Target, DUF6922 domain-containing protein from Candidatus Altarchaeales (possibly one domain of it): MKQRAKGNLPEDFRKYFWDCEFDELIMEKYPKFIAERILCFGNIKEIKWLLTKLNKDMFLKISTTSRRLDERTKNFWKIYFQNE
Starting design, an antibody Fv with heavy and light chains: VH: QVQLTESGPGLVAPSQSLSITCTVSGFSVSSSQMHWVRQPPGKGLEWLVVINRDGNTYYNSALKSRLSISKDNSKSQVFLKMNSLQTDDTAMYYCARGATLKYWGQGTTLTVSS VL: DIELTQSPATLSVTPGDSVSLSCRASQSIVNSLHWYQQKSHESPRLLIKYDYIRESGIPSRFSGSGSGTDFTLSINSVETEDFGMYFCQQTQTELLTFGGGTKLEIK

The predicted pose of the binder on its target:
Amino acid sequence: MKQRAKGNLPEDFRKYFWDCEFDELIMEKYPKFIAERILCFGNIKEIKWLLTKLNKDMFLKISTTSRRLDERTKNFWKIYFQNE
Amino acid sequence: QVQLTESGPGLVAPSQSLSITCTVSGFSVSSSQMHWVRQPPGKGLEWLVVINRDGNTYYNSALKSRLSISKDNSKSQVFLKMNSLQTDDTAMYYCARGATLKYWGQGTTLTVSS
Amino acid sequence: DIELTQSPATLSVTPGDSVSLSCRASQSIVNSLHWYQQKSHESPRLLIKYDYIRESGIPSRFSGSGSGTDFTLSINSVETEDFGMYFCQQTQTELLTFGGGTKLEIK
């Protein structure tokens, strides 16, 4: 039996988590941290994946208020969700 | 369960070389990031070097020409070598494990003195 | 290399006070600023990782905040076991650096 801590992010996302134990990184345990890394460094593919895995209210809160995101990025998501 | 123990020569003359060993248990060296960090007496922490899971190494820019890191997976050991020692290399030397330096050894003191 | 500047160098307080320790970075840091405590004659102990995540087993009176180049470690109601050195450290690049430290001492 291997260790029970097993990561659940796609392997090609490893480059965004260079300073983490990626093989043990679980989306449900660190949703804000993972979302911030993807929103800061990822492309459209990664953000689409994030939208399929993260609660919509939590995504809205993080994408529009996180101090890790620049103001241009937060404004984009504020406008995006206003037009939903 | 995770344990790191440094061992080294204690006292070394200037211009000689240092070899310090970190012996570990409770994890696999081959699948870990391993670091060396030093602390001169009464001073702050200075990061020296890392060896990553993939074998890539990165060195403190100011000390790069004098440092090397290696590991022996079968012995569960990580090695620091430092050449051309001077008195200002006197410090506590720690090994540490993890991307965020979560696990630390107790350190081993190196004194460089004539 | 990313330089980390900690202030103040020394902070003298009475147990029960709430304090804030500053770490300023020479370049922007995103989710890669960490905080350590070091008591006399001990190895450093990880407190806060990735800007704001408290390490398992760390009391809730410790918190990390800030972003960009300005980061703060807060200790709400300092206890006697909290006196010692505090260091910030970054993993934004492969060349890790520590701040110079803040000594938290009893007034």

Residues are numbered sequentially along each chain shown. The site combined a helical face (Arg14, Lys32, Phe33, Glu36, Arg37, Cys40, Phe41) with neighbouring loops (Arg4, Trp18, Asp19, Cys20, Glu21, Glu24, Tyr30, Arg67, Arg68). It therefore offered exposed aromatic rings among many charges. All structures and outcomes below were computed; none was measured. The starting design was the first working design, and each variant was compared with the working design of the moment.

## Variant 1: light chain positions 51 and 53

It was the pair light chain aspartate 51 to asparagine and isoleucine 53 to alanine that was evaluated, and the resulting binder was predicted to be a far looser binder than the working design, which was kept. Both residues lie in CDR-L2. Asp51 had formed a salt bridge with target Arg68, and Ile53 had packed on Tyr30 and Phe33. The variant gave no dependable modelled pose. Asparagine lacks the charge needed for the salt bridge, and alanine offers less hydrophobic surface; either loss may have contributed.

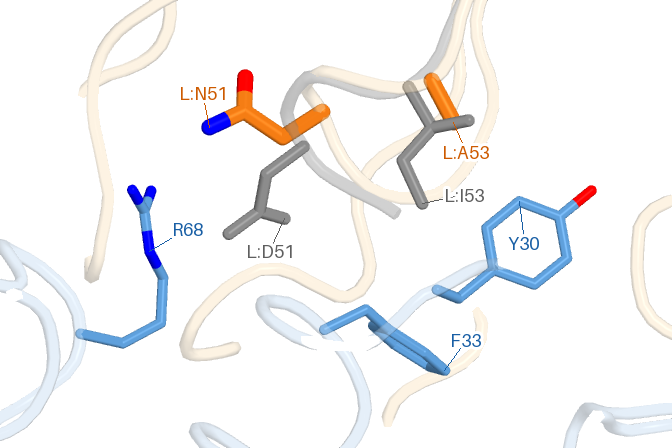
Light chain aspartate 51 to asparagine and isoleucine 53 to alanine, with old side chains in gray, new ones in orange and target Tyr30, Phe33 and Arg68 in blue, laid onto the working design's pose. Dashes in these pictures mark polar contacts in a single prediction; a bond that most other predictions lack is treated as absent in the text.

## Variant 2: heavy chain position 33 and light chain position 52

The binder bearing heavy chain glutamine 33 to phenylalanine and light chain tyrosine 52 to isoleucine was predicted to underperform the working design by a large margin, and was dropped. Gln33, in CDR-H1, had made only slight contact with Trp18. Tyr52, in CDR-L2, had packed on Lys32, Glu36 and Arg68, and its side chain had hydrogen-bonded to Glu36 and to the backbone of Phe33. Isoleucine cannot form side-chain hydrogen bonds, a plausible contributor, although the two mutations were not separated.

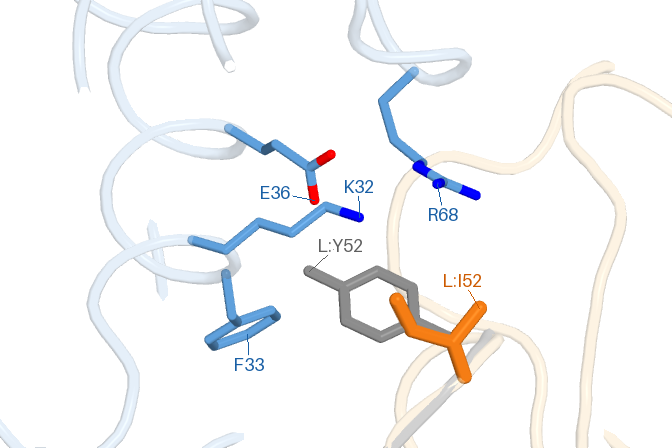
Light chain tyrosine 52 to isoleucine near target Lys32, Phe33, Glu36 and Arg68, laid onto the working design's pose.

## Variant 3: heavy chain position 99 and light chain positions 31 and 53

With heavy chain alanine 99 to arginine, light chain asparagine 31 to aspartate and light chain isoleucine 53 to leucine, the binder was predicted to bind the target far less avidly. The working design stood. Ala99, in CDR-H3, had packed on Asp19 and Cys20. Asn31, in CDR-L1, had packed on Phe33, Arg37 and Arg68, hydrogen-bonded to Glu36, and made a backbone hydrogen bond to Arg37. Aspartate would have put a negative charge beside Glu36, which may have hurt, but no single mutation could be blamed.

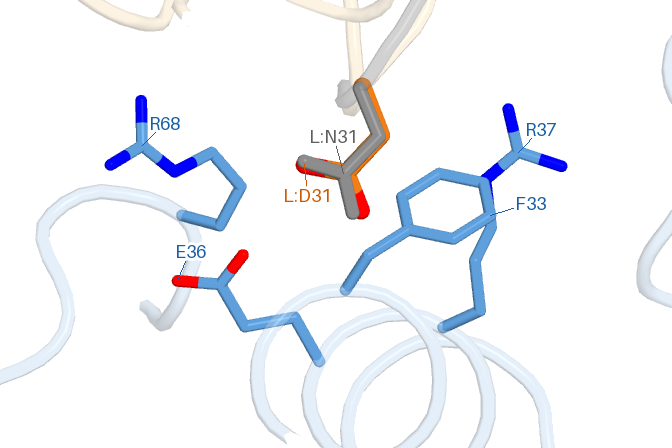
Light chain asparagine 31 to aspartate near target Phe33, Glu36, Arg37 and Arg68, laid onto the working design's pose.

## Variant 4: light chain position 50

The variant with light chain tyrosine 50 to valine was flagged as much lower in predicted affinity, and the working design was retained. Tyr50, in CDR-L2, had packed on Asp19, Cys20 and Phe33, while its side chain hydrogen-bonded to the backbone of Asp19. This mutation was tested alone, so the predicted loss belongs to it. Valine has no aromatic ring to set against Phe33, which probably mattered.

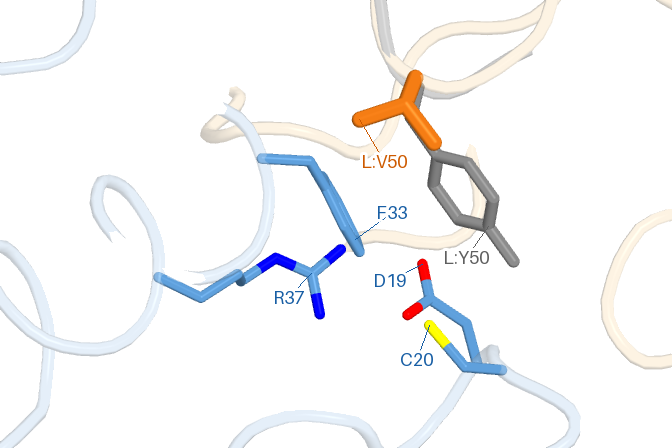
Light chain tyrosine 50 to valine near target Asp19, Cys20, Phe33 and Arg37, laid onto the working design's pose.

## Variant 5: heavy chain position 98 and light chain position 51

Were heavy chain glycine 98 to asparagine and light chain aspartate 51 to asparagine adopted, the target was predicted to be held far more weakly. Neither was carried forward. Gly98, in CDR-H3, had only grazed Glu21, whereas Asp51 had supplied the salt bridge to Arg68. Removing that negative charge again offers a reasonable partial explanation, with the effect of position 98 left unresolved.

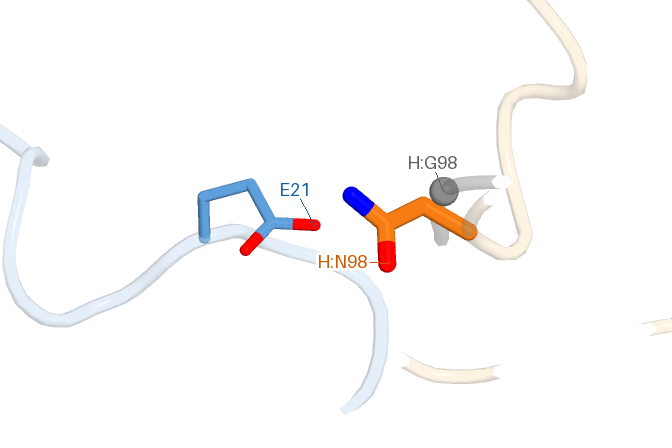
Heavy chain glycine 98 to asparagine beside target Glu21, laid onto the working design's pose.

## Variant 6: light chain position 32

It was light chain serine 32 to arginine that was evaluated, alone, and the result was predicted to be a far looser binder than the working design, which remained in place. Ser32, in CDR-L1, had touched Asp19 and Arg37 only lightly. Arginine is much larger and positively charged, so crowding or repulsion near Arg37 may have outweighed any attraction to Asp19. No reliable pose was available to show which.

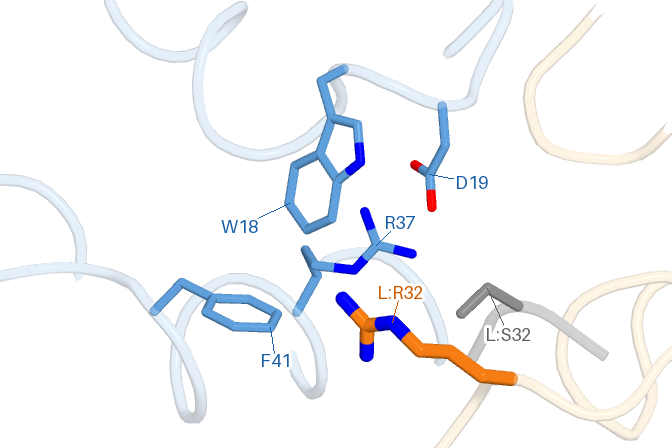
Light chain serine 32 to arginine near target Trp18, Asp19, Arg37 and Phe41.

## Variant 7: heavy chain position 99

The binder bearing heavy chain alanine 99 to glycine was predicted to outperform the working design, and it became the new one. Gly99 kept only light contact with Asp19, Cys20 and Glu21 in place of alanine's packing. Elsewhere in CDR-H3, Arg97 gained a salt bridge with Glu21, and Thr100 gained a backbone-to-backbone hydrogen bond with Asp19. Heavy chain Arg53 lost its salt bridge with Asp23. The smaller residue may have let the loop settle into these new contacts.

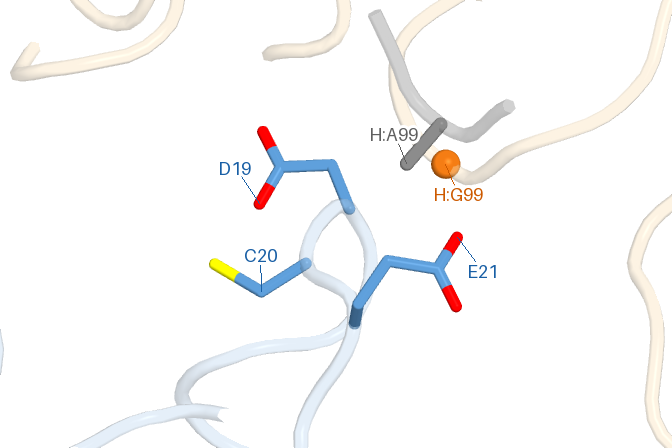
Heavy chain alanine 99 to glycine near target Asp19, Cys20 and Glu21.

## Variant 8: light chain positions 32, 52 and 53

With light chain serine 32 to asparagine, tyrosine 52 to arginine and isoleucine 53 to threonine, the binder was predicted to bind the target far less avidly, so the working design was unchanged. Ser32 had been a minor contact. Tyr52 had engaged Lys32, Phe33, Glu36 and Arg68, and Ile53 had packed on Tyr30 and Phe33. Arginine at 52 would have brought positive charge towards Lys32 and Arg68, a possible source of repulsion within this unseparated trio.

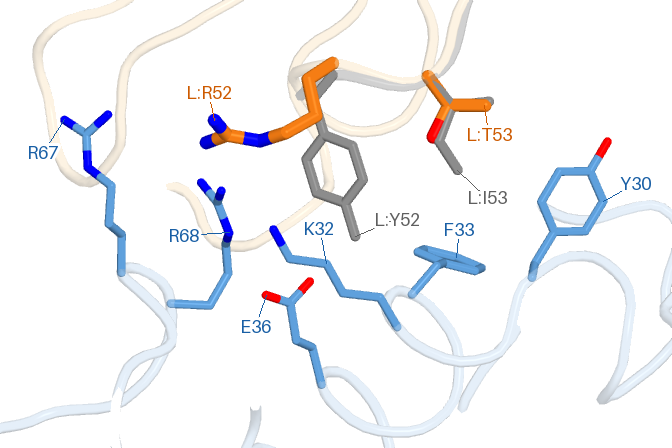
Light chain tyrosine 52 to arginine and isoleucine 53 to threonine near target Tyr30, Lys32, Phe33, Glu36, Arg67 and Arg68, laid onto the working design's pose.

## Variant 9: heavy chain position 98 and light chain positions 91 and 92

The variant with heavy chain glycine 98 to alanine, light chain threonine 91 to serine and light chain glutamine 92 to phenylalanine was flagged as higher in predicted affinity, and all three mutations were carried forward. Ala98 now packed on Glu21, which glycine had only grazed. In CDR-L3, Ser91 preserved threonine's contacts: a backbone hydrogen bond to Trp18, and a hydrogen bond to and packing on Asp19. Phe92, like Gln92, touched Trp18 and Phe41 lightly. The added methyl group at 98 may have helped, but the mutations were not isolated.

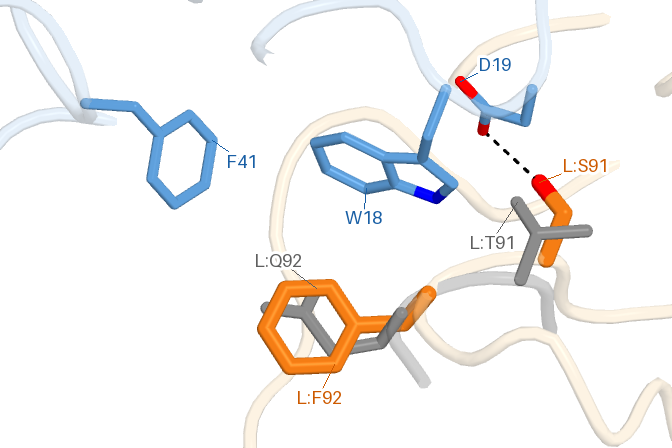
Light chain threonine 91 to serine and glutamine 92 to phenylalanine near target Trp18, Asp19 and Phe41.

## Variant 10: heavy chain position 98 and light chain position 53

Were heavy chain alanine 98 to tyrosine and light chain isoleucine 53 to glutamine adopted, the target was predicted to be held far more weakly; both were rejected. Ala98 had packed on Glu21, and Ile53 on Tyr30 and Phe33. Glutamine would have set a polar side chain against those two rings, and tyrosine is far bulkier than alanine. Either change could have contributed.

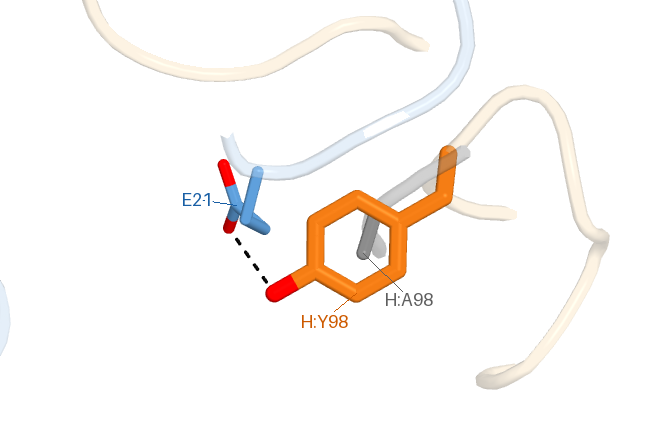
Heavy chain alanine 98 to tyrosine beside target Glu21.

## Variant 11: light chain positions 32 and 51

It was light chain serine 32 to tryptophan with aspartate 51 to tryptophan that was evaluated, and the resulting binder was predicted to be far looser than the working design, which was kept. Ser32 had lightly touched Asp19 and Arg37; Asp51 had bridged to Arg68. Tryptophan at 51 carries no charge to replace that salt bridge, a likely part of the loss.

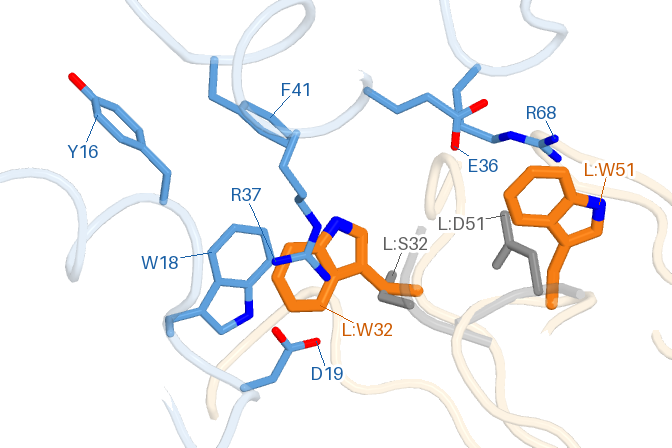
Light chain serine 32 to tryptophan and aspartate 51 to tryptophan near target Tyr16, Trp18, Asp19, Glu36, Arg37, Phe41 and Arg68, laid onto the working design's pose.

## Variant 12: heavy chain position 26 and light chain positions 51 and 91

The binder bearing heavy chain glycine 26 to asparagine, light chain aspartate 51 to glycine and light chain serine 91 to leucine was predicted to underperform the working design by a wide margin, and was not adopted. Gly26, in CDR-H1, had only brushed Arg4. Asp51 had held Arg68, and Ser91 had hydrogen-bonded to Asp19. Glycine and leucine can supply neither side-chain interaction, which may explain some of the deficit.

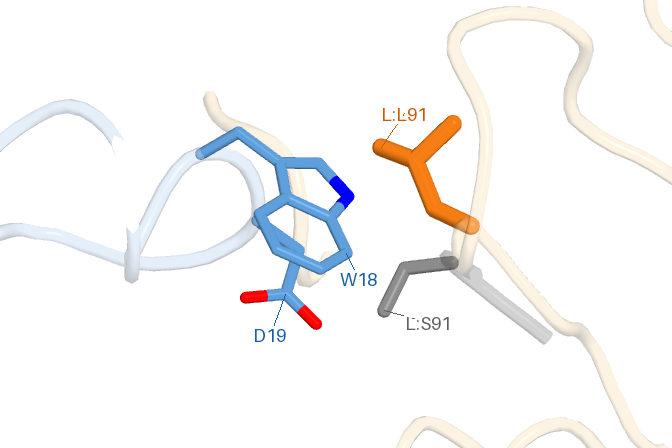
Light chain serine 91 to leucine near target Trp18 and Asp19.

## Variant 13: light chain position 31

With light chain asparagine 31 to tyrosine as the only mutation, the binder was predicted to bind the target far less avidly, and asparagine was retained. Asn31 had packed on Phe33, Arg37 and Arg68 while hydrogen-bonding to Glu36 and, through its backbone, to Arg37. Tyrosine is considerably larger and probably did not fit among so many close contacts.

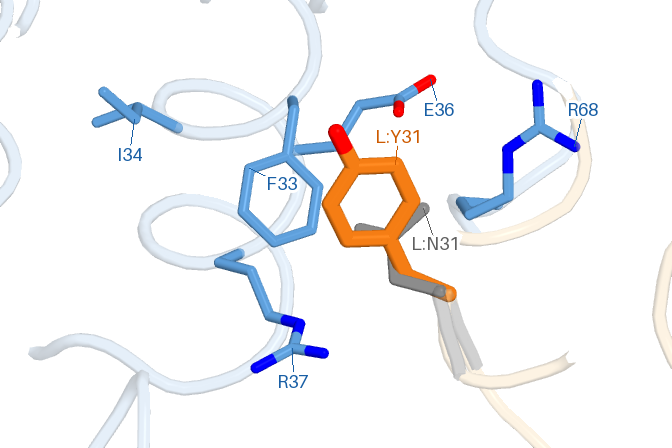
Light chain asparagine 31 to tyrosine near target Phe33, Ile34, Glu36, Arg37 and Arg68, laid onto the working design's pose.

## Variant 14: light chain positions 30 and 50

The variant with light chain valine 30 to isoleucine and tyrosine 50 to histidine was flagged as higher in predicted affinity and became the working design. Ile30, in CDR-L1, packed on Cys40, Phe41 and Arg68 just as valine had. His50 kept its packing on Phe33 but lost tyrosine's contacts with Asp19 and Cys20. The listed contacts therefore do not explain the gain, and the two mutations cannot be credited separately.

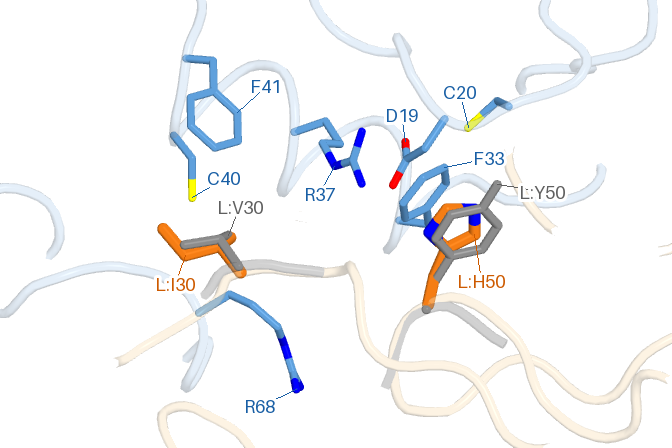
Light chain valine 30 to isoleucine and tyrosine 50 to histidine near target Asp19, Cys20, Phe33, Arg37, Cys40, Phe41 and Arg68.

## Variant 15: heavy chain position 53

Were heavy chain arginine 53 to lysine adopted, the target was predicted to be held about equally tightly; the working design kept arginine. In CDR-H2, both side chains placed a positive charge near Arg14, and this shared charge may account for the similar result. Heavy chain Gln33 lost its hydrogen bond to the backbone of Trp18, without a clear predicted penalty.

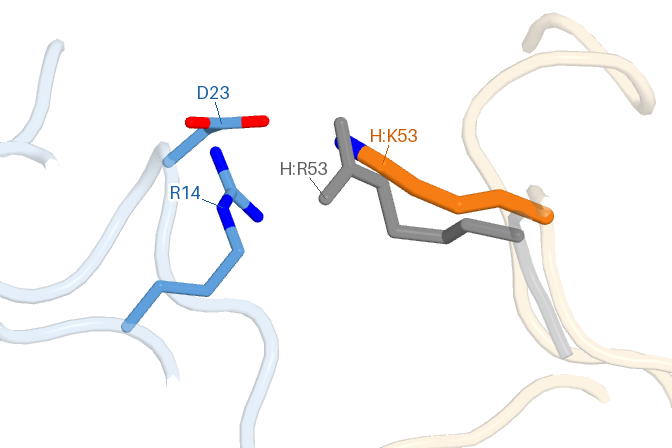
Heavy chain arginine 53 to lysine near target Arg14 and Asp23.

## Variant 16: light chain positions 49 and 92

It was light chain lysine 49 to histidine with phenylalanine 92 to tryptophan that was evaluated, and the resulting binder was predicted to be about as tight as the working design, which was not replaced. The framework residue at 49 lost a slight contact with Tyr30. Trp92 packed on Trp18 and Phe41, and His50 gained packing on Asp19 and hydrogen bonds to its side chain and backbone. Ile30 stopped packing on Cys40. The added contacts brought no clear predicted benefit, perhaps because losses offset them.

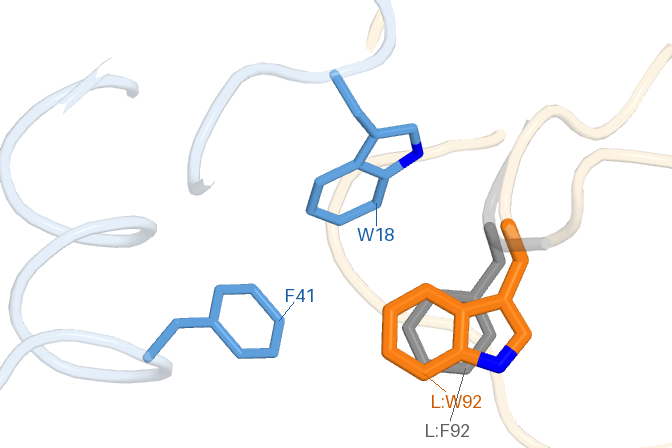
Light chain phenylalanine 92 to tryptophan near target Trp18 and Phe41.

## Variant 17: heavy chain positions 27 and 53 and light chain position 32

The binder bearing heavy chain phenylalanine 27 to leucine, heavy chain arginine 53 to histidine and light chain serine 32 to aspartate was predicted to underperform the working design by a large margin, and was discarded. Phe27 had no steady target contact, Arg53 sat near Arg14, and Ser32 lightly touched Asp19 and Arg37. Aspartate at 32 may have been repelled by Asp19, but the combination leaves the cause open.

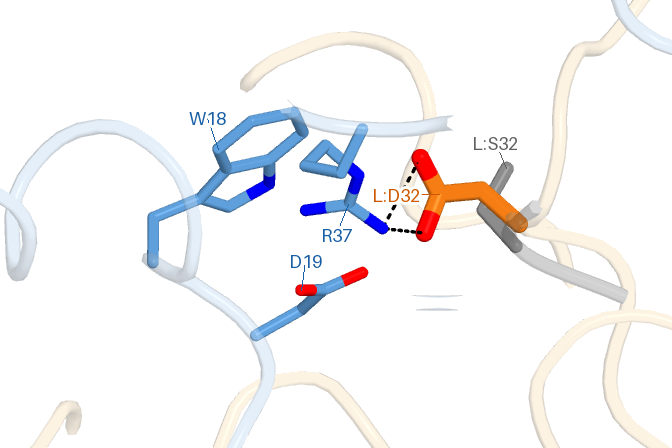
Light chain serine 32 to aspartate near target Trp18, Asp19 and Arg37.

## Final design and what the target favored

The best design was the one established by variant 14. It was predicted to bind far more tightly than the starting design.

Final design: VH: QVQLTESGPGLVAPSQSLSITCTVSGFSVSSSQMHWVRQPPGKGLEWLVVINRDGNTYYNSALKSRLSISKDNSKSQVFLKMNSLQTDDTAMYYCARAGTLKYWGQGTTLTVSS VL: DIELTQSPATLSVTPGDSVSLSCRASQSIINSLHWYQQKSHESPRLLIKHDYIRESGIPSRFSGSGSGTDFTLSINSVETEDFGMYFCQQSFTELLTFGGGTKLEIK

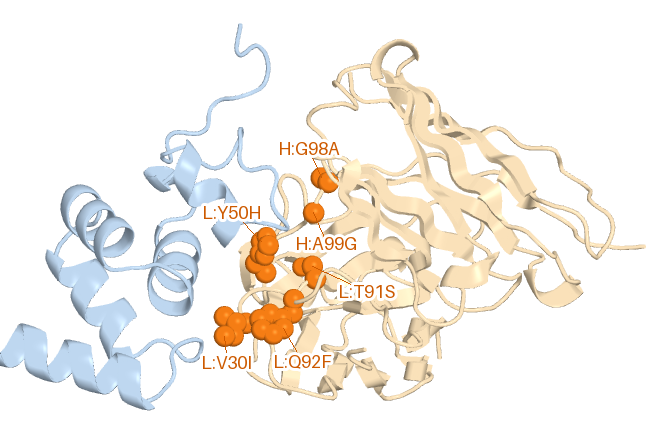
The whole final complex, with the target in pale blue, the binder in pale orange and the side chains that differ from the start as orange spheres.

The predictions favored a light chain that met the helical face with a precise mix of polar, charged and hydrophobic groups. Asparagine at 31 was best kept: tyrosine alone was strongly disfavored, and aspartate failed in company. Aspartate at 51 suited Arg68, and tyrosine at 52 suited the Lys32, Phe33, Glu36 and Arg68 surface, though their replacements were tested only in combinations. Isoleucine at 53 suited Tyr30 and Phe33; even leucine appeared in a failed combination, so hydrophobicity alone may not suffice. Position 50 favored an aromatic side chain, with histidine accepted alongside isoleucine 30 and valine strongly disfavored. Position 91 favored a small hydroxyl-bearing residue near Asp19.

In the heavy chain, the predictions favored a compact CDR-H3: glycine at 99, with alanine at 98 supported only as part of a group. Arg97 then paired with Glu21. A positive charge at 53 was satisfactory as either arginine or lysine.

The clearest things to avoid were arginine at light chain 32, tyrosine at 31 and valine at 50, each predicted to be severely harmful on its own. Bulk at heavy chain 98 and loss of the charge at light chain 51 also merit caution, but their separate effects remain unresolved.